# A nanobody against the strands and loops of acyl-CoA thioesterase

This site on acyl-CoA thioesterase mixes two kinds of chemistry. Valines and a proline offer nonpolar surface, but they lie among serines, threonines, asparagines and lysines that are costly to strip of water. A binder has to suit both at once.

The target sequence, possibly one domain of the protein: MNLEEKIQNSETHVFKVVFPKITNHHNTMFGGTVMEMMDEVAFMTATRFSRKRIVTVSSDKIDFKKPIPSGTLVELIGSIKHVGNTSVKVHVDIFTEKMYQEGRDLAVSGEFTLVSVDENGKPVSIK

The starting nanobody: QVQLQESGGGLVQPGGSLRLSCAASGFTFNAAMMSWVRQAPGEGREWVSSIVARNGRSYYADSVKGRFTIARDNVKNTLYLLMDSLKSDDTAVYYCARVNPDGDDVYSSWGQGTQVTVSS

Predicted structure:
């Protein structure tokens, strides 16, 4: 499987309903919960691309464009943006959509850097 | 421009301890995965330890587990390696290295190194 096919096949889509238990007193999702969900999708994307042990090193350019209200649907999309020797960059978008109306909005986006490691945590080649 | 400067090396007897420091500048230290890598005379470079940025999780080579502790201070932009129970096999130049965020090589930047010598 060539590199372009591996990138395409690793794209990861996760759908969730936003329940009140994961929202603050304004009925919007906690920022920390958003970050955890994005990190999980980035991890899945990098793992599906590489089939290597992967650790998240950093996140960058996290843009909270809109709050994510309770009672909405969300789709998280992770995609490989760059493949290095030991690392990948994964772009994660979160879209919201209303339960009973068509259309969706980009609510959050960010970029995650993940590094391939061996069983001890030593950085190794991802290829 | 990225700069990494190691210090704290020296001569120590077997069983002794040292604390290495690495002052970092020229990049966002609190977003970087950092490593210690050592090179003994006539040997290749050997990975010792790493610490990730996000949660401070640390990793160690089997040869140093339980003896060495990696730490970071994101306020001072400083990486540390606390070395206990030193053995003659730990004699090496110790390098501070930034794990490459863009991925052509494993490490994008290296320090000049600090010598650790363990001998009686």
């Amino acid at each position: 499987m060539n590199l372009e096919e591996k990138i395409q096949n690793s794209e990861t889509h996760v759908f969730k309903v936003v329940f009140p238990k994961i929202t603050n007193h304004h009925n919007t999702m906690f920022g920390g919960t958003v970050m955890e969900m994005m990190d999980e999708v980035a991890f899945m994307t990098a793992t599906r691309f590489s089939r290597k042990r992967i650790v998240t090193v950093s996140s960058d350019k996290i843009d909270f464009k809109k709050p994510i209200p309770s009672g909405t649907l969300v789709e998280l999309i992770g995609s490989i943006k760059h493949v290095g020797n030991t690392s990948v960059k994964v772009h994660v978008d979160i879209f919201t959509e209303k339960m009973y109306q068509e259309g969706r909005d980009l609510a959050v986006s960010g970029e995650f850097t993940l590094v391939s490691v061996d069983e001890n945590g030593k950085p190794v080649s991802i290829k | 421009q990225v700069q990494l400067q190691e210090s704290g090396g020296g001569l120590v007897q077997p069983g002794g301890s040292l604390r290495l420091s690495c002052a970092a500048s020229g990049f966002t230290f609190n977003a970087a995965m950092m490593s210690w890598v050592r090179q003994a005379p006539g040997e290749g470079r050997e990975w010792v330890s790493s610490i990730v940025a996000r949660n401070g999780r640390s990793y160690y080579a089997d040869s140093v587990k339980g003896r060495f502790t990696i730490a970071r201070d994101n306020v001072k932009n400083t990486l540390y390696l606390l070395m206990d129970s030193l053995k003659s096999d730990d004699t090496a130049v110790y390098y501070c290295a930034r794990v490459n965020p863009d991925g052509d090589d494993v490490y994008s930047s290296w320090g000049q190194g600090t010598q650790v010598t363990v001998s009686s």

Every structure and every effect on binding described here comes from computation, and none from experiment. Residues are numbered sequentially along each chain, without an antibody numbering scheme.

In the starting model, all three binding loops, CDR1 to CDR3, reach the target. The binder's Met33 rests on target Val57, Val115 and Pro123, while its framework residue Trp47 covers the target loop from Asn120 to Pro123. Each mutant is built from the best design so far, called the working design, and compared with it.

## CDR3 and CDR2 around the target's loops

How does glutamate in place of Asp102 change binding? It erodes predicted binding. This CDR3 aspartate only grazes target His82, Gly84, Ser87 and Lys89, and glutamate grazes the same residues apart from Gly84. The longer side chain keeps the charge and finds no firm partner, but so small a change in contacts does not explain the loss. Asp102 stays.

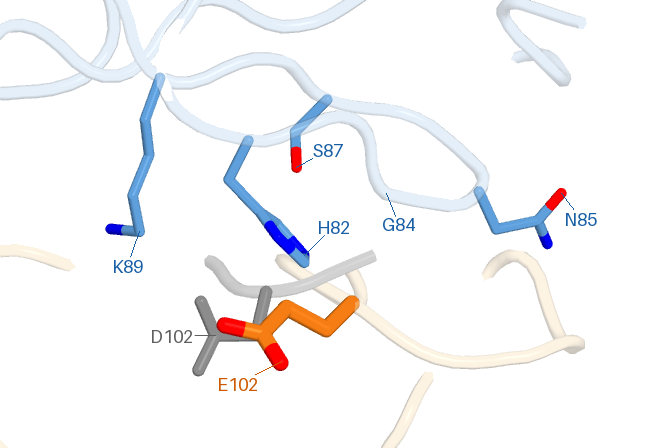
Glutamate in place of Asp102, with the old side chain gray, the new one orange, and target His82, Gly84, Asn85, Ser87 and Lys89 blue. Throughout, dashed lines are the polar contacts of just the one model drawn; the discussion ignores those that don't recur across predictions.

Does the mutant with leucine in place of Val99 and tryptophan in place of Val106 gain or lose affinity? It is predicted to lose a great deal. Both CDR3 valines lie against target Pro123, with Val99 also meeting target Val115 and Val106 meeting target Thr86. The mutant cannot be placed reliably on the target. Larger side chains may crowd this patch, though neither substitution can be blamed alone, and both are dropped.

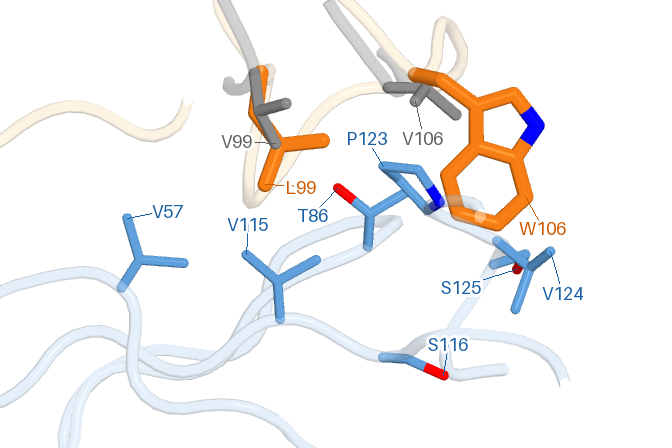
Leucine in place of Val99 and tryptophan in place of Val106, laid onto the working design's pose near target Thr86, Val115 and Pro123.

Is the effect of tyrosine in place of Val52 positive, negative or null? The computed effect on affinity is strongly negative. This CDR2 valine brushes target Val55 and Thr56, and with tyrosine no trustworthy complex emerges. Light contact need not mean spare room, and the aromatic ring may simply be too large. Val52 stays.

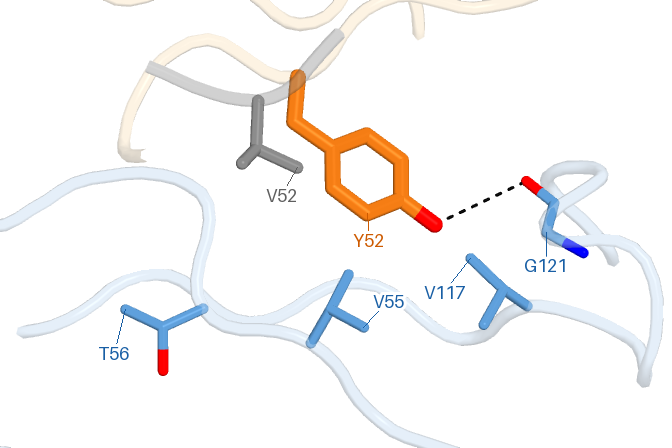
Tyrosine in place of Val52, beside target Val55, Thr56, Val117 and Gly121.

Does the mutant with tyrosines in place of Val99 and Gly103 outperform the working design? No, its modelled binding is far weaker. The binder's Val99 sits against target Val115 and Pro123, and its Gly103 makes a backbone-to-backbone hydrogen bond with target Asn85. The mutant's position is uncertain. Either ring might cause crowding, or the loop might need a backbone shape that glycine adopts easily. Neither substitution is kept.

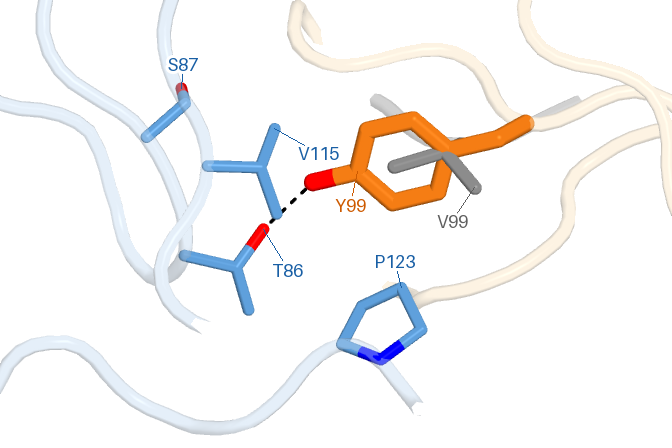
Tyrosine in place of Val99, with target Thr86, Ser87, Val115 and Pro123.

What do glycine in place of Ser50 and valine in place of Tyr59 do to binding? They sharply erode it in the prediction. In CDR2, Ser50 just reaches target Pro123, while Tyr59 lies against target Asn120 and Gly121. The mutant has no dependable binding geometry. Valine may be too short to replace the ring, and glycine may loosen the backbone, but their effects cannot be separated. The working design is unchanged.

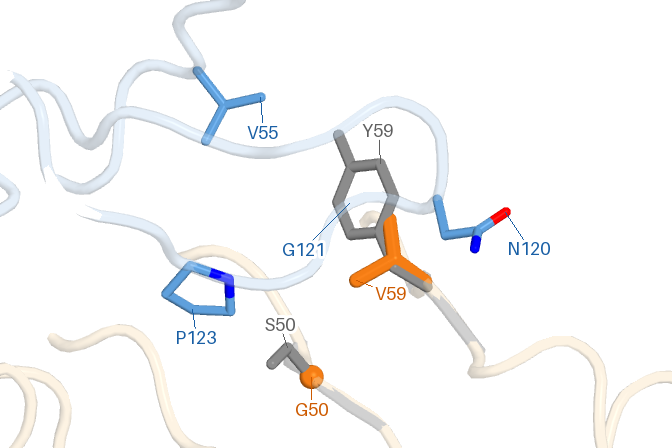
Glycine in place of Ser50 and valine in place of Tyr59, laid onto the working design's pose near target Val55, Asn120, Gly121 and Pro123.

## The target's strands and their borders

With leucine in place of Pro101 and glutamate in place of Val106, is affinity gained or lost? The predicted gain is large, and this mutant becomes the working design. The binder's Pro101 only skims target Ser87 and Lys89, whereas Leu101 settles against target Val57 and Thr113 and makes a backbone hydrogen bond to Ser87. Leucine brings a longer nonpolar side chain and the backbone NH that proline lacks, both plausibly useful against exposed strands.

Binder Glu106 keeps the valine's contact with target Thr86 but gives up Pro123. Elsewhere, binder Ala31 loses its backbone hydrogen bond to target Ser58, and binder Arg54 loses its packing and salt bridge with target Asp39. The new contacts seem to outweigh these losses, although the gain belongs to the two substitutions together.

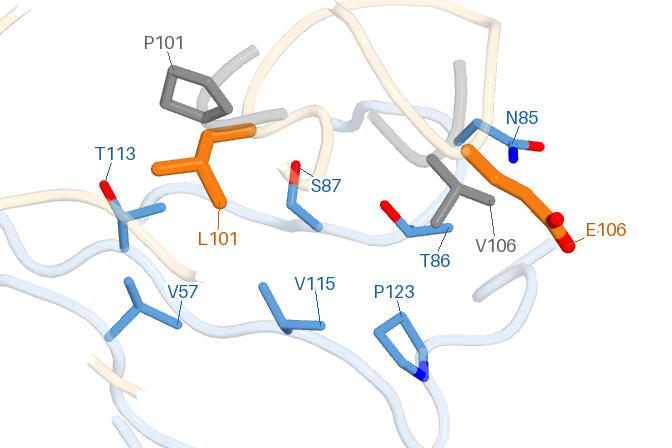
Leucine in place of Pro101 and glutamate in place of Val106, with target Val57, Thr86, Ser87, Thr113 and Pro123.

Is glutamine in place of Ala31 positive, negative or null for affinity? It is computed to be negative. This CDR1 alanine lightly touches target Val57 and Ser58, and glutamine restores a backbone hydrogen bond to Ser58. That bond may not repay the cost of accommodating a longer, polar side chain. Ala31 stays.

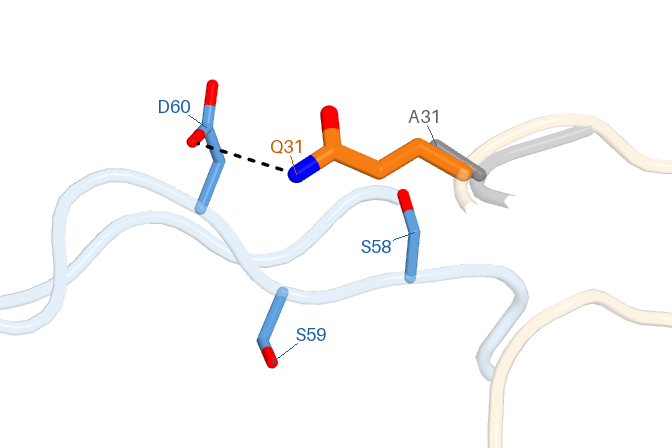
Glutamine in place of Ala31, beside target Ser58, Ser59 and Asp60.

Does glutamate in place of Asp102, now next to Leu101, outperform the working design? No, the two are predicted to bind about alike. Either residue makes a backbone hydrogen bond to target His82, and glutamate also leans on target Lys89 without evident benefit. Asp102 stays. The same substitution sets the starting design back, so its effect appears to depend on its surroundings.

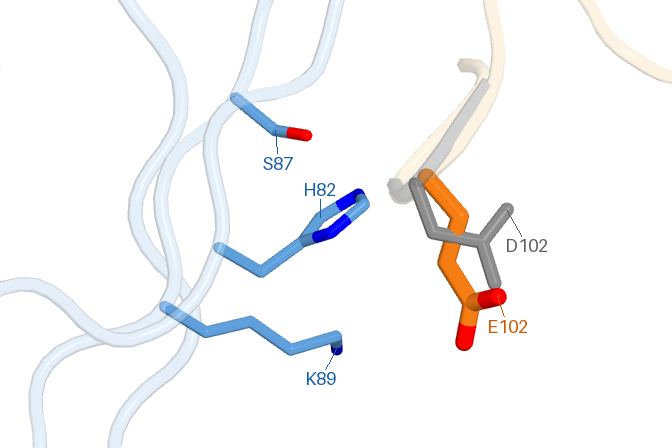
Glutamate in place of Asp102, with target His82, Ser87 and Lys89.

How do serine in place of Ala31 and tryptophan in place of Leu101 change binding? They greatly erode modelled binding. Serine, like alanine, only brushes target Val57 and Ser58. Tryptophan keeps leucine's contacts and adds target Val115. Meanwhile, binder Asp105 gains a backbone hydrogen bond to target Asn85, and binder Asp102 loses its bond to target His82. The bulky ring may push CDR3 into a poorer arrangement, but the contacts do not settle the cause. Both substitutions are dropped.

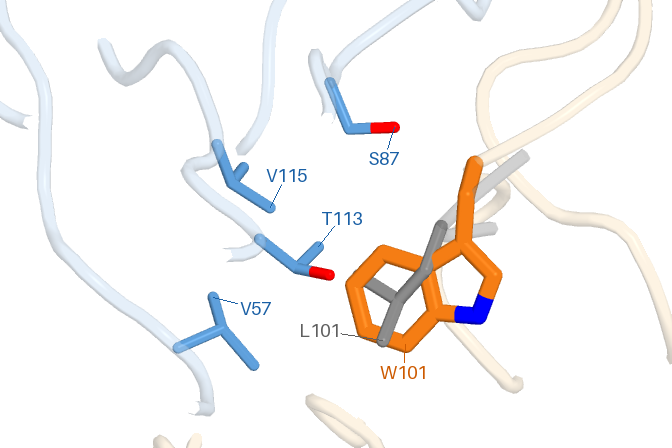
Tryptophan in place of Leu101, with target Val57, Ser87, Thr113 and Val115.

## CDR2 near the target's Val57

Does proline in place of Arg54 gain or lose affinity? It is expected to lose heavily. In the working design, this arginine makes only glancing contact with target Val57 and Ser58, whereas proline presses against Val57. The closer contact does not account for the loss, which might reflect a constrained backbone or the missing positive charge. Arg54 stays.

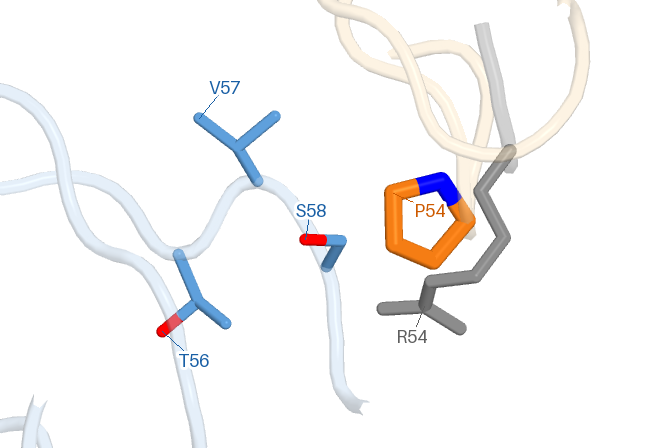
Proline in place of Arg54, beside target Thr56, Val57 and Ser58.

Is the effect of tryptophans in place of Val52 and Arg54 positive, negative or null? It is strongly negative for predicted affinity. Binder Val52 now rests on target Val57, with Arg54 at the edge of the same strand, and the mutant yields no reliable complex. Crowding would fit the earlier result with tyrosine at position 52, though either tryptophan could be responsible. Neither is kept.

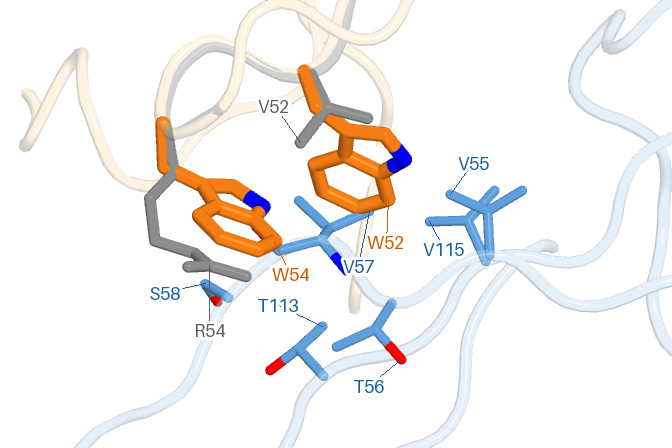
Tryptophans in place of Val52 and Arg54, laid onto the working design's pose near target Val55, Thr56, Val57 and Ser58.

Does the mutant with alanine in place of Val52 and serine in place of Glu106 outperform the working design? No, its computed binding falls far short. The original side chains lie against target Val57 and Thr86 respectively, and with both shortened the binder's placement becomes uncertain. Lost packing is a plausible cause, but this mutant cannot show which position matters. Both substitutions are dropped.

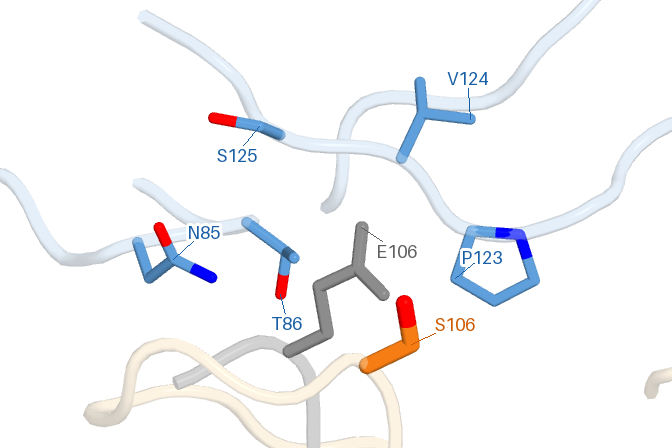
Serine in place of Glu106, with target Asn85, Thr86, Pro123, Val124 and Ser125.

## The target loops at Thr86 and Gly121

What does alanine in place of Glu106 do to binding? It leaves predicted binding about as it is. Glutamate rests on target Thr86, while alanine scarcely reaches Asn85 and Thr86. The glutamate's charge and packing therefore seem dispensable, which hints, without proof, that the previous mutant suffers mainly at position 52. Glu106 stays.

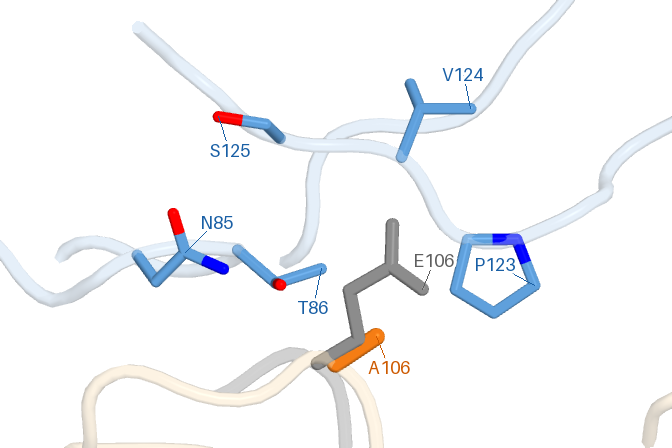
Alanine in place of Glu106, with target Asn85, Thr86, Pro123, Val124 and Ser125.

Does aspartate in place of Asn100 bring a gain or a loss of affinity? It brings a predicted gain and enters the working design. This CDR3 asparagine makes a backbone hydrogen bond to target Thr86, whereas aspartate only grazes Thr86 and Ser87. Binder Glu106 also loses its packing against Thr86. These contacts do not explain the improvement. Aspartate adds a negative charge with little change in shape, so electrostatics or loop conformation may be involved.

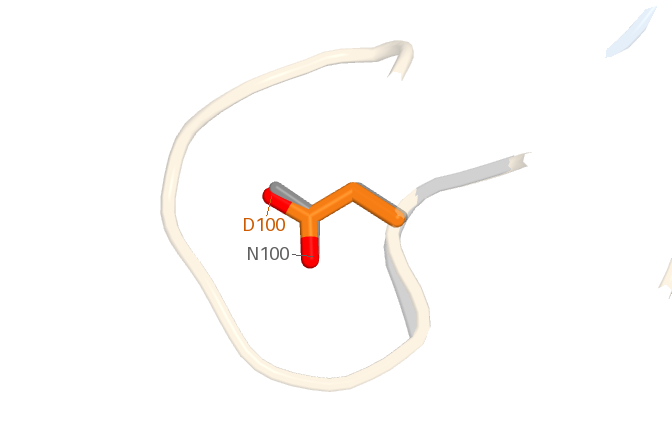
Aspartate in place of Asn100, with no target residue close enough to be drawn.

Is arginine in place of Tyr59 positive, negative or null for affinity? The modelled effect is negative. The binder's tyrosine spans target Val55, Asn120 and Gly121, while arginine keeps only Gly121. A broad ring probably covers this loop better than a flexible, charged chain, a reading that also fits the earlier mutant with valine here. Tyr59 stays.

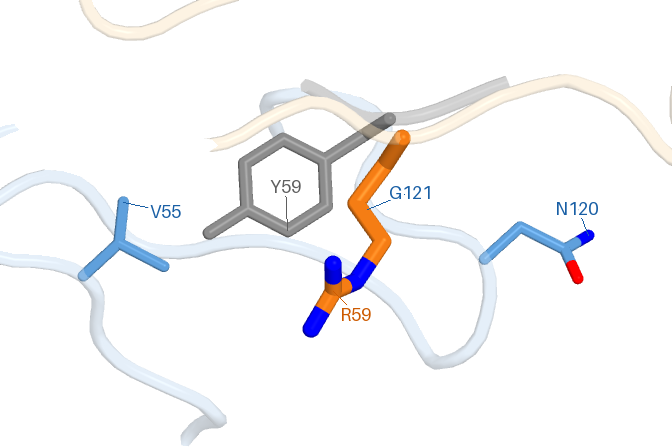
Arginine in place of Tyr59, beside target Val55, Asn120 and Gly121.

## The whole interface

The best design carries aspartate in place of Asn100, leucine in place of Pro101 and glutamate in place of Val106. It is predicted to bind far better than the starting nanobody, and its interface is modelled with confidence.

Its sequence: QVQLQESGGGLVQPGGSLRLSCAASGFTFNAAMMSWVRQAPGEGREWVSSIVARNGRSYYADSVKGRFTIARDNVKNTLYLLMDSLKSDDTAVYYCARVDLDGDDEYSSWGQGTQVTVSS

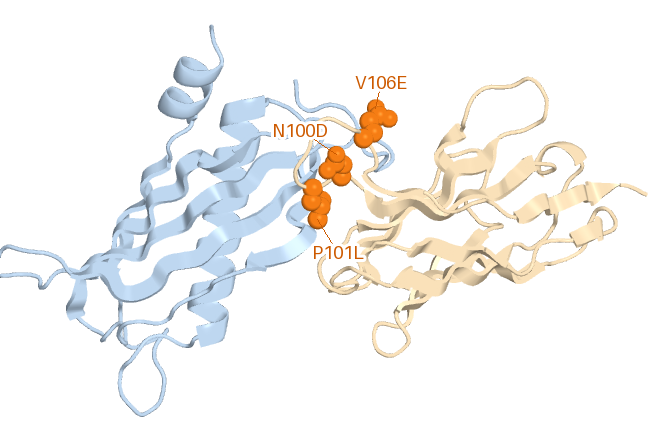
The whole final complex, with the target pale blue, the binder pale orange, and the side chains that differ from the start as orange spheres.

The predictions favor medium-sized nonpolar side chains over the target's strands. Binder Met33, Val52, Val99 and Leu101 together cover target Val57, Thr113 and Val115, along with nearby Pro123. Aromatic rings suit the target loop from Asn120 to Pro123, where binder Trp47 and Tyr59 lie, although Trp47, like Met33, is never varied.

The favored polar contacts come from CDR3. Its Leu101, Asp102 and Gly103 make backbone hydrogen bonds to target Ser87, His82 and Asn85 respectively, and Asp102 forms a salt bridge with target Lys89. Aspartate is preferred to asparagine at binder position 100, while position 106 accepts glutamate or alanine.

In the binder, the predictions disfavor glutamine at 31, tyrosine at 52, proline at 54 and arginine at 59. Paired substitutions also caution, less conclusively, against shrinking Val52 or enlarging Val99, Leu101 or Gly103. Overall, they favor side chains that fit the available space, since an added contact or hydrogen bond often brings no predicted gain.